The surface that this antibody Fv covers on its target, a cupin domain-containing protein from Aquificota, is a patch of strands and neighbouring loops. All structures and binding outcomes described here are computed, and none is measured.

Target sequence: MIIKPDITKFSDEKVLTELIISVNEFRLVHFYLKTGQKVNLHASKSHVLTTVLVGKGKFFIDNEENFEILNTGQSIYYKPQQPHGFEALEDMIVQAIISPNPQQKLSL

Starting design: VH: QVQLVQSGAEVKKPGSSVKVSCKASGGTFSNFNINWVRQAPGQGLEWMGGIMVKYDIKNYAQKFQGRVTITADKSTSTAYMELSSLRSEDTAVYYCARNGDPDDILSHYLAVWGQGTTVTVSS VL: QSVLTQPPSASGTPGQRVTISCSGSSSNIRPNDVNWYQQLPGTAPKLLIYDNNKRPSGVPDRFSGSKSGTSASLAISGLQSEDEADYYCAAYEVYSGTTVFGGGIKLTVL

A model of the two together, with the target as the first chain:
């Protein structure tokens, strides 16, 4: 499976999210942000690794006042339960790998 | 046995504000995610916003952004929702609700509901 | 803005199996867990199903939930007169930190 961002998927209305892979061990998500759009602060039980595929943004660490600016090709890691989010400084595509998959799978 | 007890009914004039309280008993309040859901007469449930108390993370429905403020006071185990610039269409029952597992601060299903607070907006 | 769509009403007779639907999108239902709430007339909502298919303690096993693609379903087997209520699906959109409710469906037991 070849995974490619689609630079035409941006929306003026909201951040677009695309679930690419969802297995027990991880999920892979693409986020499409026009300049000024934001993925709000949230936390996960899982490890989160985010990579800027295209563009530039602020990557929040614990709160919105504490951030790193990331450019294309840079990644940031968030620990389990660490609050995080990000805001586009340019039109930005973010890939997130979230492990293990936080969405509960039916177990019998 | 966690319970959520809300403040009493309010009658308000258009243009004013209302602040509804939601006092938690039982559990560890700092681990709660408190959500506010309203229901106009004869209408469905409408999520307004919520607070993850531990992180002080507040999120609001886009419809209410700029009019609603949600806060929590850890010392009294009480959450508040303030809605400003009231209109007649804000007449509703306002519920607070808490996430399901107090030991799982990342659970987001609403297992415990307050009794509701009726807010009537009339001239 | 995110939307969960439910039919406005459904009906059944005692002992029947009824399925209540909730339609969403690849952005709300597919990536997120779905919860179900029951509201009896004049009361606060009550959690009925969480995380797609789990029942809280005290909810009878004749209530079951499922999720497939962009849709979720609540099934009620052995329908009883006390099941007459409004039913709401809901999803938490983790990346916006917001919750969305469906419009609700009034179930009538004939």
């Amino acid at each position: 499976m070849i995974i490619k961002p689609d630079i035409t998927k941006f929306s003026d209305e909201k951040v677009l999210t695309e679930l690419i892979i969802s297995v027990n061990e991880f999920r892979l998500v693409h986020f499409y942000l026009k300049t000024g759009q934001k993925v709000n602060l949230h936390a996960s039980k899982s490890h989160v690794l985010t990579t800027v595929l295209v563009g530039k943004g602020k990557f929040f660490i614990d709160n919105e006042e504490n951030f790193e600016i990331l450019n294309t090709g840079q990644s940031i890691y968030y620990k389990p339960q660490q609050p995080h989010g990000f805001e586009a400084l340019e039109d930005m595509i973010v890939q997130a790998i979230i492990s293990p998959n936080p969405q509960q799978k039916l177990s019998l | 046995q966690v319970q959520l007890v809300q403040s009493g009914a309010e009658v308000k004039k258009p243009g004013s504000s209302v602040k509804v309280s939601c006092k938690a008993s039982g559990g560890t309040f700092s681990n709660f995610n408190i959500n506010w859901v309203r229901q106009a007469p004869g209408q469905g449930l409408e999520w307004m916003g919520g607070i993850m108390v531990k992180y002080d993370i507040k999120n609001y429905a886009q419809k209410f952004q700029g009019r609603v403020t949600i806060t929590a006071d850890k010392s009294t185990s009480t959450a508040y929702m303030e809605l400003s610039s009231l209109r007649s269409e804000d007449t509703a029952v306002y519920y607070c609700a808490r996430n399901g597992d107090p030991d799982d601060i990342l659970s987001h299903y609403l297992a415990v509901w307050g009794q509701g607070t009726t807010v009537t907006v009339s001239s | 803005q995110s939307v969960l769509t439910q039919p406005p009403s459904a009906s059944g007779t005692p002992g029947q199996r009824v399925t209540i639907s909730c339609s969403g999108s690849s952005s709300n239902i597919r990536p997120n867990d779905v919860n179900w709430y029951q509201q009896l007339p004049g009361t606060a909502p009550k959690l009925l199903i969480y995380d797609n298919n789990k029942r809280p303690s005290g909810v009878p096993d004749r209530f079951s939930g499922s999720k497939s693609g962009t849709s979720a379903s609540l099934a009620i087997s052995g329908l009883q007169s006390e099941d007459e209520a409004d039913y709401y699906c809901a999803a938490y959109e983790v990346y916006s930190g917001t919750t969305v409710f469906g419009g609700g469906i009034k179930l009538t037991v004939l």

Binder residues are marked HC (heavy chain) or LC (light chain), and unmarked residues belong to the target. Numbering is sequential along each chain.

In round 1, replacing LC tyrosine 95 with phenylalanine moves the predicted affinity downward. This CDR-L3 tyrosine rests against Thr17 and Phe31 and shares a backbone hydrogen bond with Asn40. The variant cannot be placed reliably, and the original contacts do not explain why the hydroxyl matters.

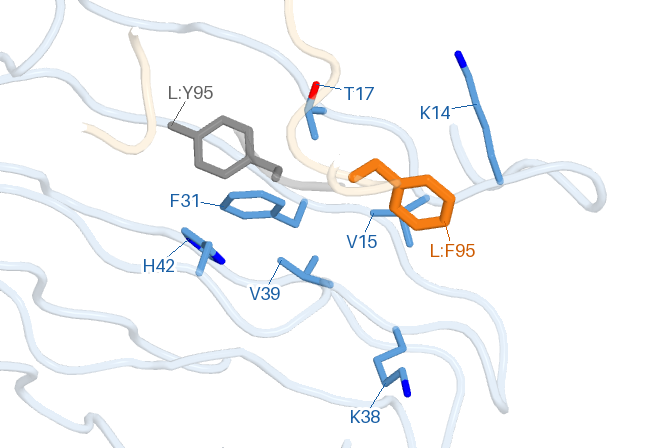
LC tyrosine 95 (gray) to phenylalanine (orange) is overlaid on the earlier pose, with target residues including Thr17, Phe31 and His42 in blue. Each close-up shows one of several predicted models, with close polar atoms joined by dashes; the text counts only contacts that most of the models share.

Round 2 assesses LC aspartate 33 to phenylalanine; the variant is predicted to bind more strongly than the starting design and is carried forward. Both CDR-L1 side chains lie against Gln103, and neighbouring LC Asn32 gains a backbone hydrogen bond to that residue. A broad, neutral ring may cover the glutamine better than a carboxylate, which is costly to remove from water.

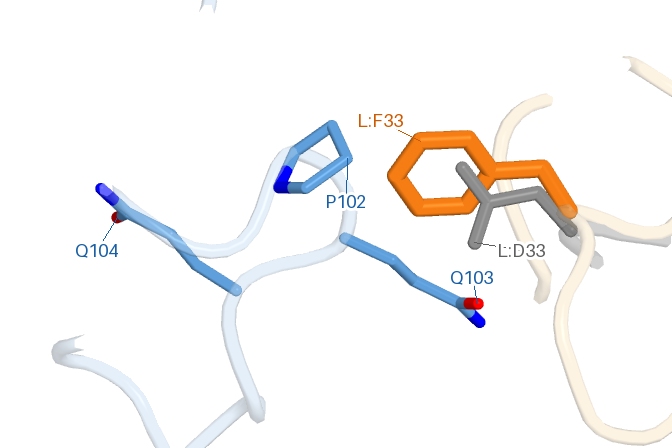
LC aspartate 33 to phenylalanine is shown with Pro102, Gln103 and Gln104.

For round 3, HC asparagine 59 to phenylalanine with HC aspartate 104 to glutamate, the computed binding outlook is strongly negative. Beforehand, the asparagine hydrogen-bonds to Asn40 and the aspartate forms a salt bridge with Lys45; afterwards, no dependable pose emerges. The ring cannot supply that hydrogen bond, and the longer acid may fit poorly, but their effects are not separated.

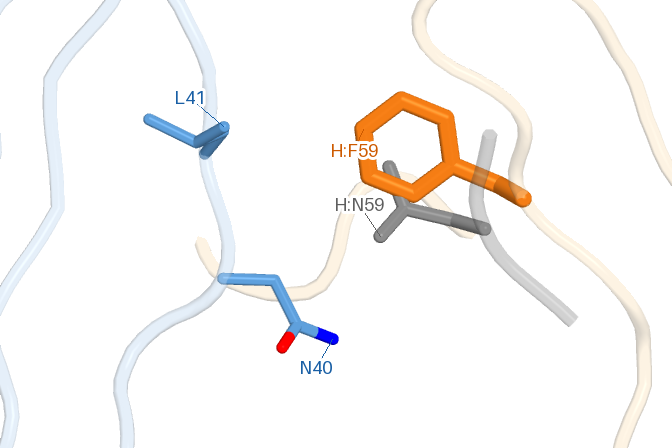
HC asparagine 59 to phenylalanine is shown with Asn40 and Leu41.

Round 4, HC tyrosine 55 to leucine with LC asparagine 32 to glutamine, leaves a far weaker predicted binder. The tyrosine lies against Pro83 and hydrogen-bonds to the Gln81 backbone, whereas the leucine only grazes Leu19. LC position 32 trades Gln103 for the backbones of Lys38 and Asn40. The Fv sits differently, perhaps because it loses an anchor.

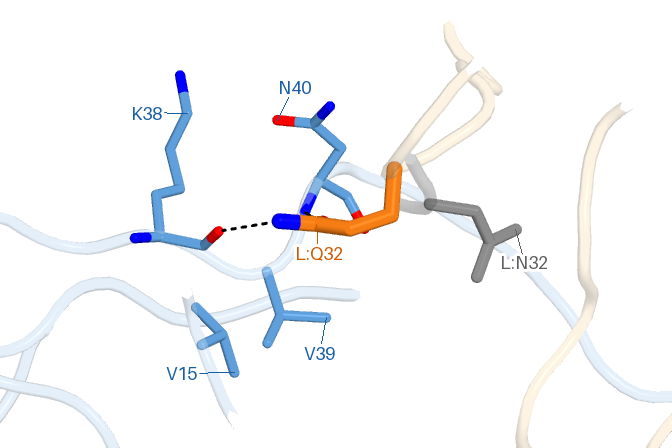
LC asparagine 32 to glutamine is shown near Lys38 and Asn40, with the old binder overlaid on the new pose.

Under HC asparagine 59 to serine, in round 5, the modelled affinity falls. The hydrogen bond from this CDR-H2 position to Asn40 disappears and no lasting contact replaces it, probably because serine is too short.

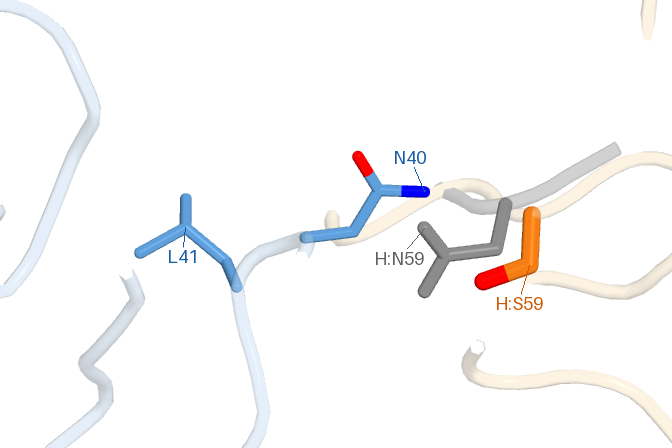
HC asparagine 59 to serine is shown with Asn40 and Leu41.

Round 6 tests LC asparagine 53 to isoleucine; the variant is expected to bind about as strongly as the best design so far. Neither side chain engages the target consistently from this CDR-L2 position, which plausibly explains the tolerance. The replacement is not kept.

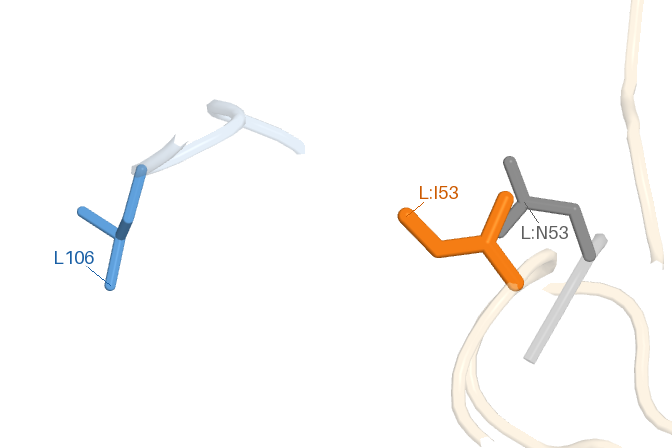
LC asparagine 53 to isoleucine is shown with the target's Leu106.

For round 7, HC leucine 106 to valine with LC valine 94 to glutamate, the predicted outlook is roughly neutral. The smaller CDR-H3 side chain still meets Ala43, Ser44 and Lys45, while the CDR-L3 glutamate touches His42 as its predecessor does. Neither gains a partner, and neither is kept.

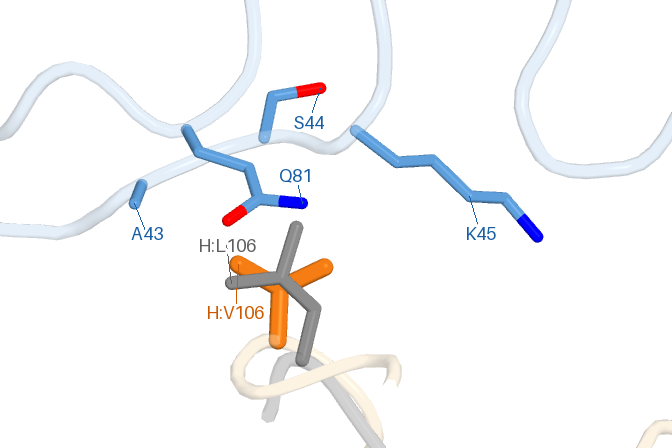
HC leucine 106 to valine is shown with Ala43, Ser44, Lys45 and Gln81.

Round 8, HC leucine 106 to isoleucine with LC asparagine 32 to glycine, leaves the Fv a weaker binder in the model. Packing against Ala43, Ser44 and Lys45 persists, as does the backbone hydrogen bond to Gln103, so the contacts do not account for the decline. Glycine may loosen CDR-L1, or isoleucine's branching may fit less well.

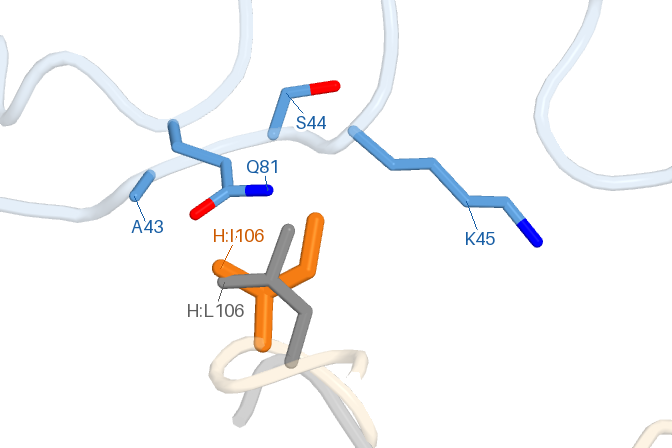
HC leucine 106 to isoleucine is shown with Ala43, Ser44, Lys45 and Gln81.

Under HC tyrosine 55 to serine and HC asparagine 59 to leucine, in round 9, the predicted affinity drops sharply. The variant has no trustworthy pose. Serine probably cannot reach Gln81 and Pro83 as tyrosine does, and leucine has no polar group to offer Asn40, so CDR-H2 may lose two holds at once.

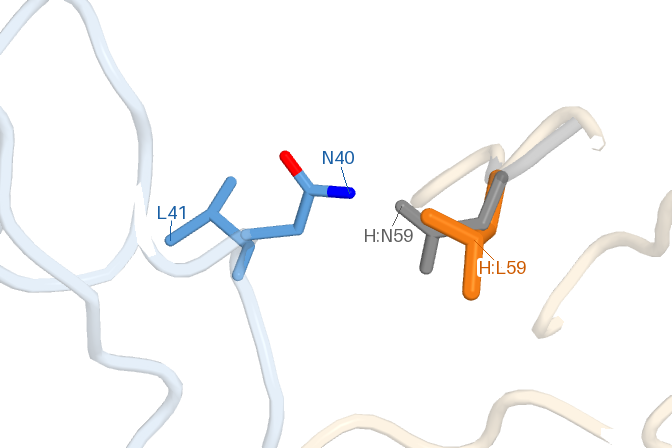
HC asparagine 59 to leucine is overlaid on the earlier pose beside Asn40 and Leu41.

Round 10 assesses HC lysine 54 to valine with LC proline 31 to valine; the variant is predicted to bind far less strongly than the best design so far. The lysine only brushes Gln81, while the proline contacts Leu19 and makes a backbone hydrogen bond to Arg27. The new pose is uncertain, and either valine could be disturbing its loop.

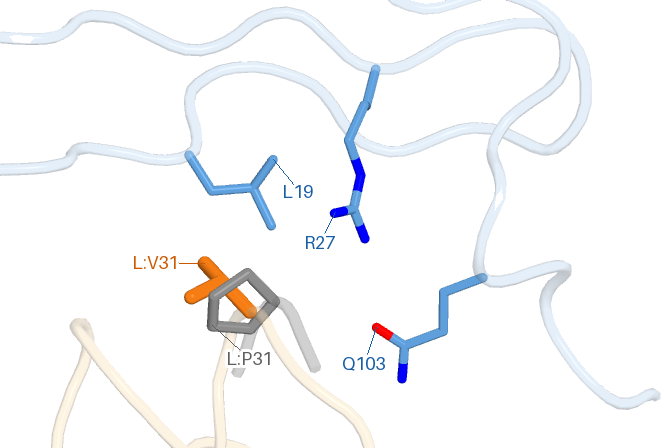
LC proline 31 to valine is overlaid on the earlier pose beside Leu19, Arg27 and Gln103.

For round 11, LC proline 31 to methionine with LC valine 94 to glutamate, the computed outlook is strongly positive, and both replacements are carried forward. Methionine preserves the Leu19 and Arg27 contacts, and glutamate adds a salt bridge to Arg27 while staying against His42. LC Tyr95 gains a hydrogen bond to Arg27 and HC Leu106 reaches Gln81, although LC Asn32 loses its bond to Gln103. The same glutamate forms no salt bridge in round 7, so its value seems to depend on context; flexible methionine may let the light chain settle around the arginine.

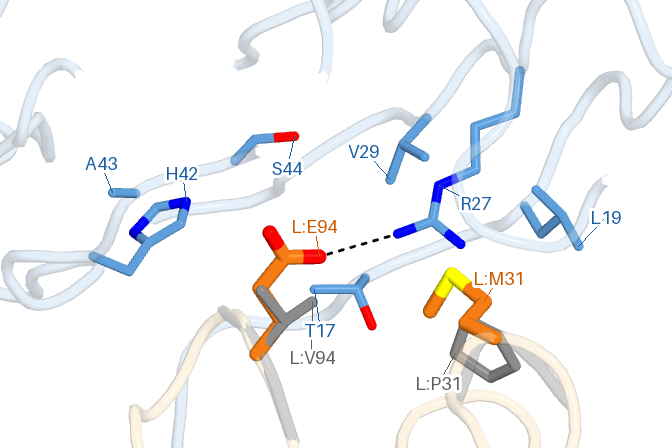
LC proline 31 to methionine and LC valine 94 to glutamate are shown with Leu19, Arg27 and His42.

Round 12, HC isoleucine 105 to proline with LC arginine 30 to glutamate, yields a stronger predicted binder, which becomes the best design so far. Proline lightly touches Gln81, where isoleucine has no stable contact, and LC position 30 stays against Leu19. These contacts explain little. Proline may stiffen CDR-H3, or the charge reversal may suit a loop that approaches Arg27.

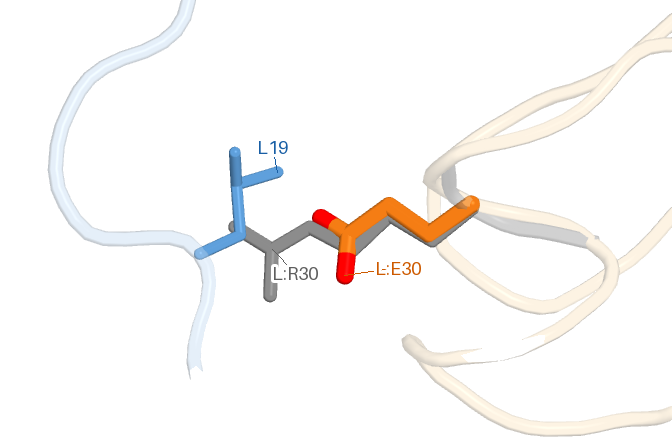
LC arginine 30 to glutamate is shown with Leu19.

Under HC proline 105 to glycine and LC tyrosine 95 to glutamate, in round 13, the modelled affinity moves steeply downward. Glycine gives up the slight Gln81 contact. Glutamate keeps Phe31, forms a salt bridge with Arg27 and bonds backbone to backbone with Asn40, but loses Thr17 and His42. LC Met31 also gains a backbone hydrogen bond to Gln103. The new polar contacts apparently cannot offset the missing ring, a looser CDR-H3, or both.

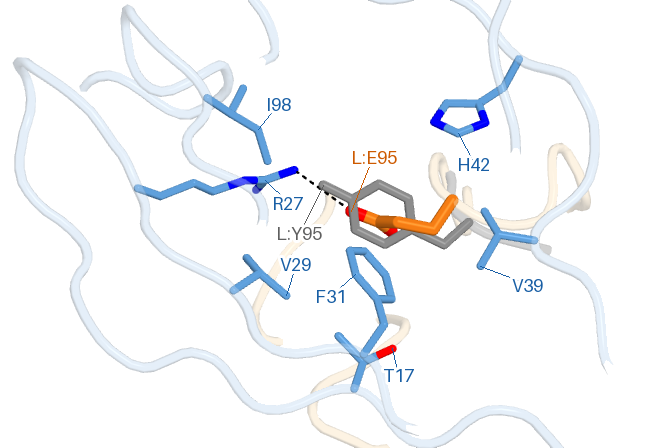
LC tyrosine 95 to glutamate is shown with Thr17, Arg27, Phe31 and His42.

Round 14, HC tyrosine 55 to isoleucine with HC leucine 106 to asparagine, leaves a binder expected to be weaker. Isoleucine retains Pro83 but loses the hydrogen bonds to Gln81. Asparagine exchanges leucine's packing for contact with Ser44 and Pro102, hydrogen-bonding to Ser44 and the Lys45 backbone. HC Pro105 moves against Ala43 and Ser44, while LC Asn52 loses a hydrogen bond to Gln103. The lost bonds and nonpolar cover plausibly outweigh the gains.

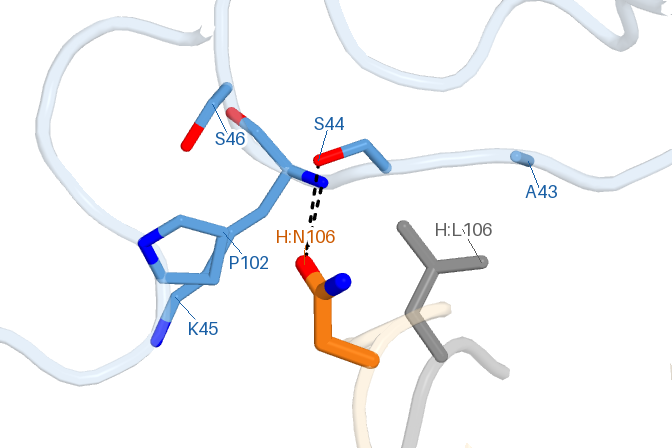
HC leucine 106 to asparagine is shown near Ser44, Lys45 and Pro102, with the old binder overlaid on the new pose.

The best design overall comes from round 12, carrying HC Pro105 and LC Glu30, Met31, Phe33 and Glu94. Its interface is modelled with confidence, and its predicted binding is far better than that of the starting design.

Final design: VH: QVQLVQSGAEVKKPGSSVKVSCKASGGTFSNFNINWVRQAPGQGLEWMGGIMVKYDIKNYAQKFQGRVTITADKSTSTAYMELSSLRSEDTAVYYCARNGDPDDPLSHYLAVWGQGTTVTVSS VL: QSVLTQPPSASGTPGQRVTISCSGSSSNIEMNFVNWYQQLPGTAPKLLIYDNNKRPSGVPDRFSGSKSGTSASLAISGLQSEDEADYYCAAYEEYSGTTVFGGGIKLTVL

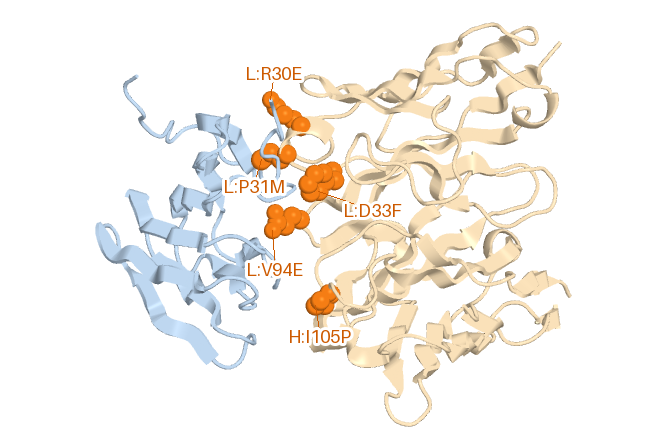
The final complex has the target in pale blue, the binder in pale orange and side chains differing from the start as orange spheres.

Against this target, the predictions favor two tyrosines that combine packing with hydrogen bonding: LC Tyr95 at Thr17, Phe31, His42 and Arg27, and HC Tyr55 at Gln81 and Pro83. They favor acids opposite the basic residues, with LC Glu94 facing Arg27 and HC Asp104 facing Lys45. Nonpolar side chains suit LC 31 at Leu19, HC 57 at Leu41 and Pro83, and HC 106 along Ala43 to Lys45, while a ring at LC 33 suits Gln103. LC Met31 with LC Glu94, and HC Pro105 with LC Glu30, are supported only as pairs.

The predictions argue against replacing either tyrosine, even with phenylalanine at LC 95. They also favor keeping HC Asn59, although its bond to Asn40 is not among the final contacts. Glycine at LC 32 or HC 105 warrants caution, with the caveat that each is tested only alongside another replacement.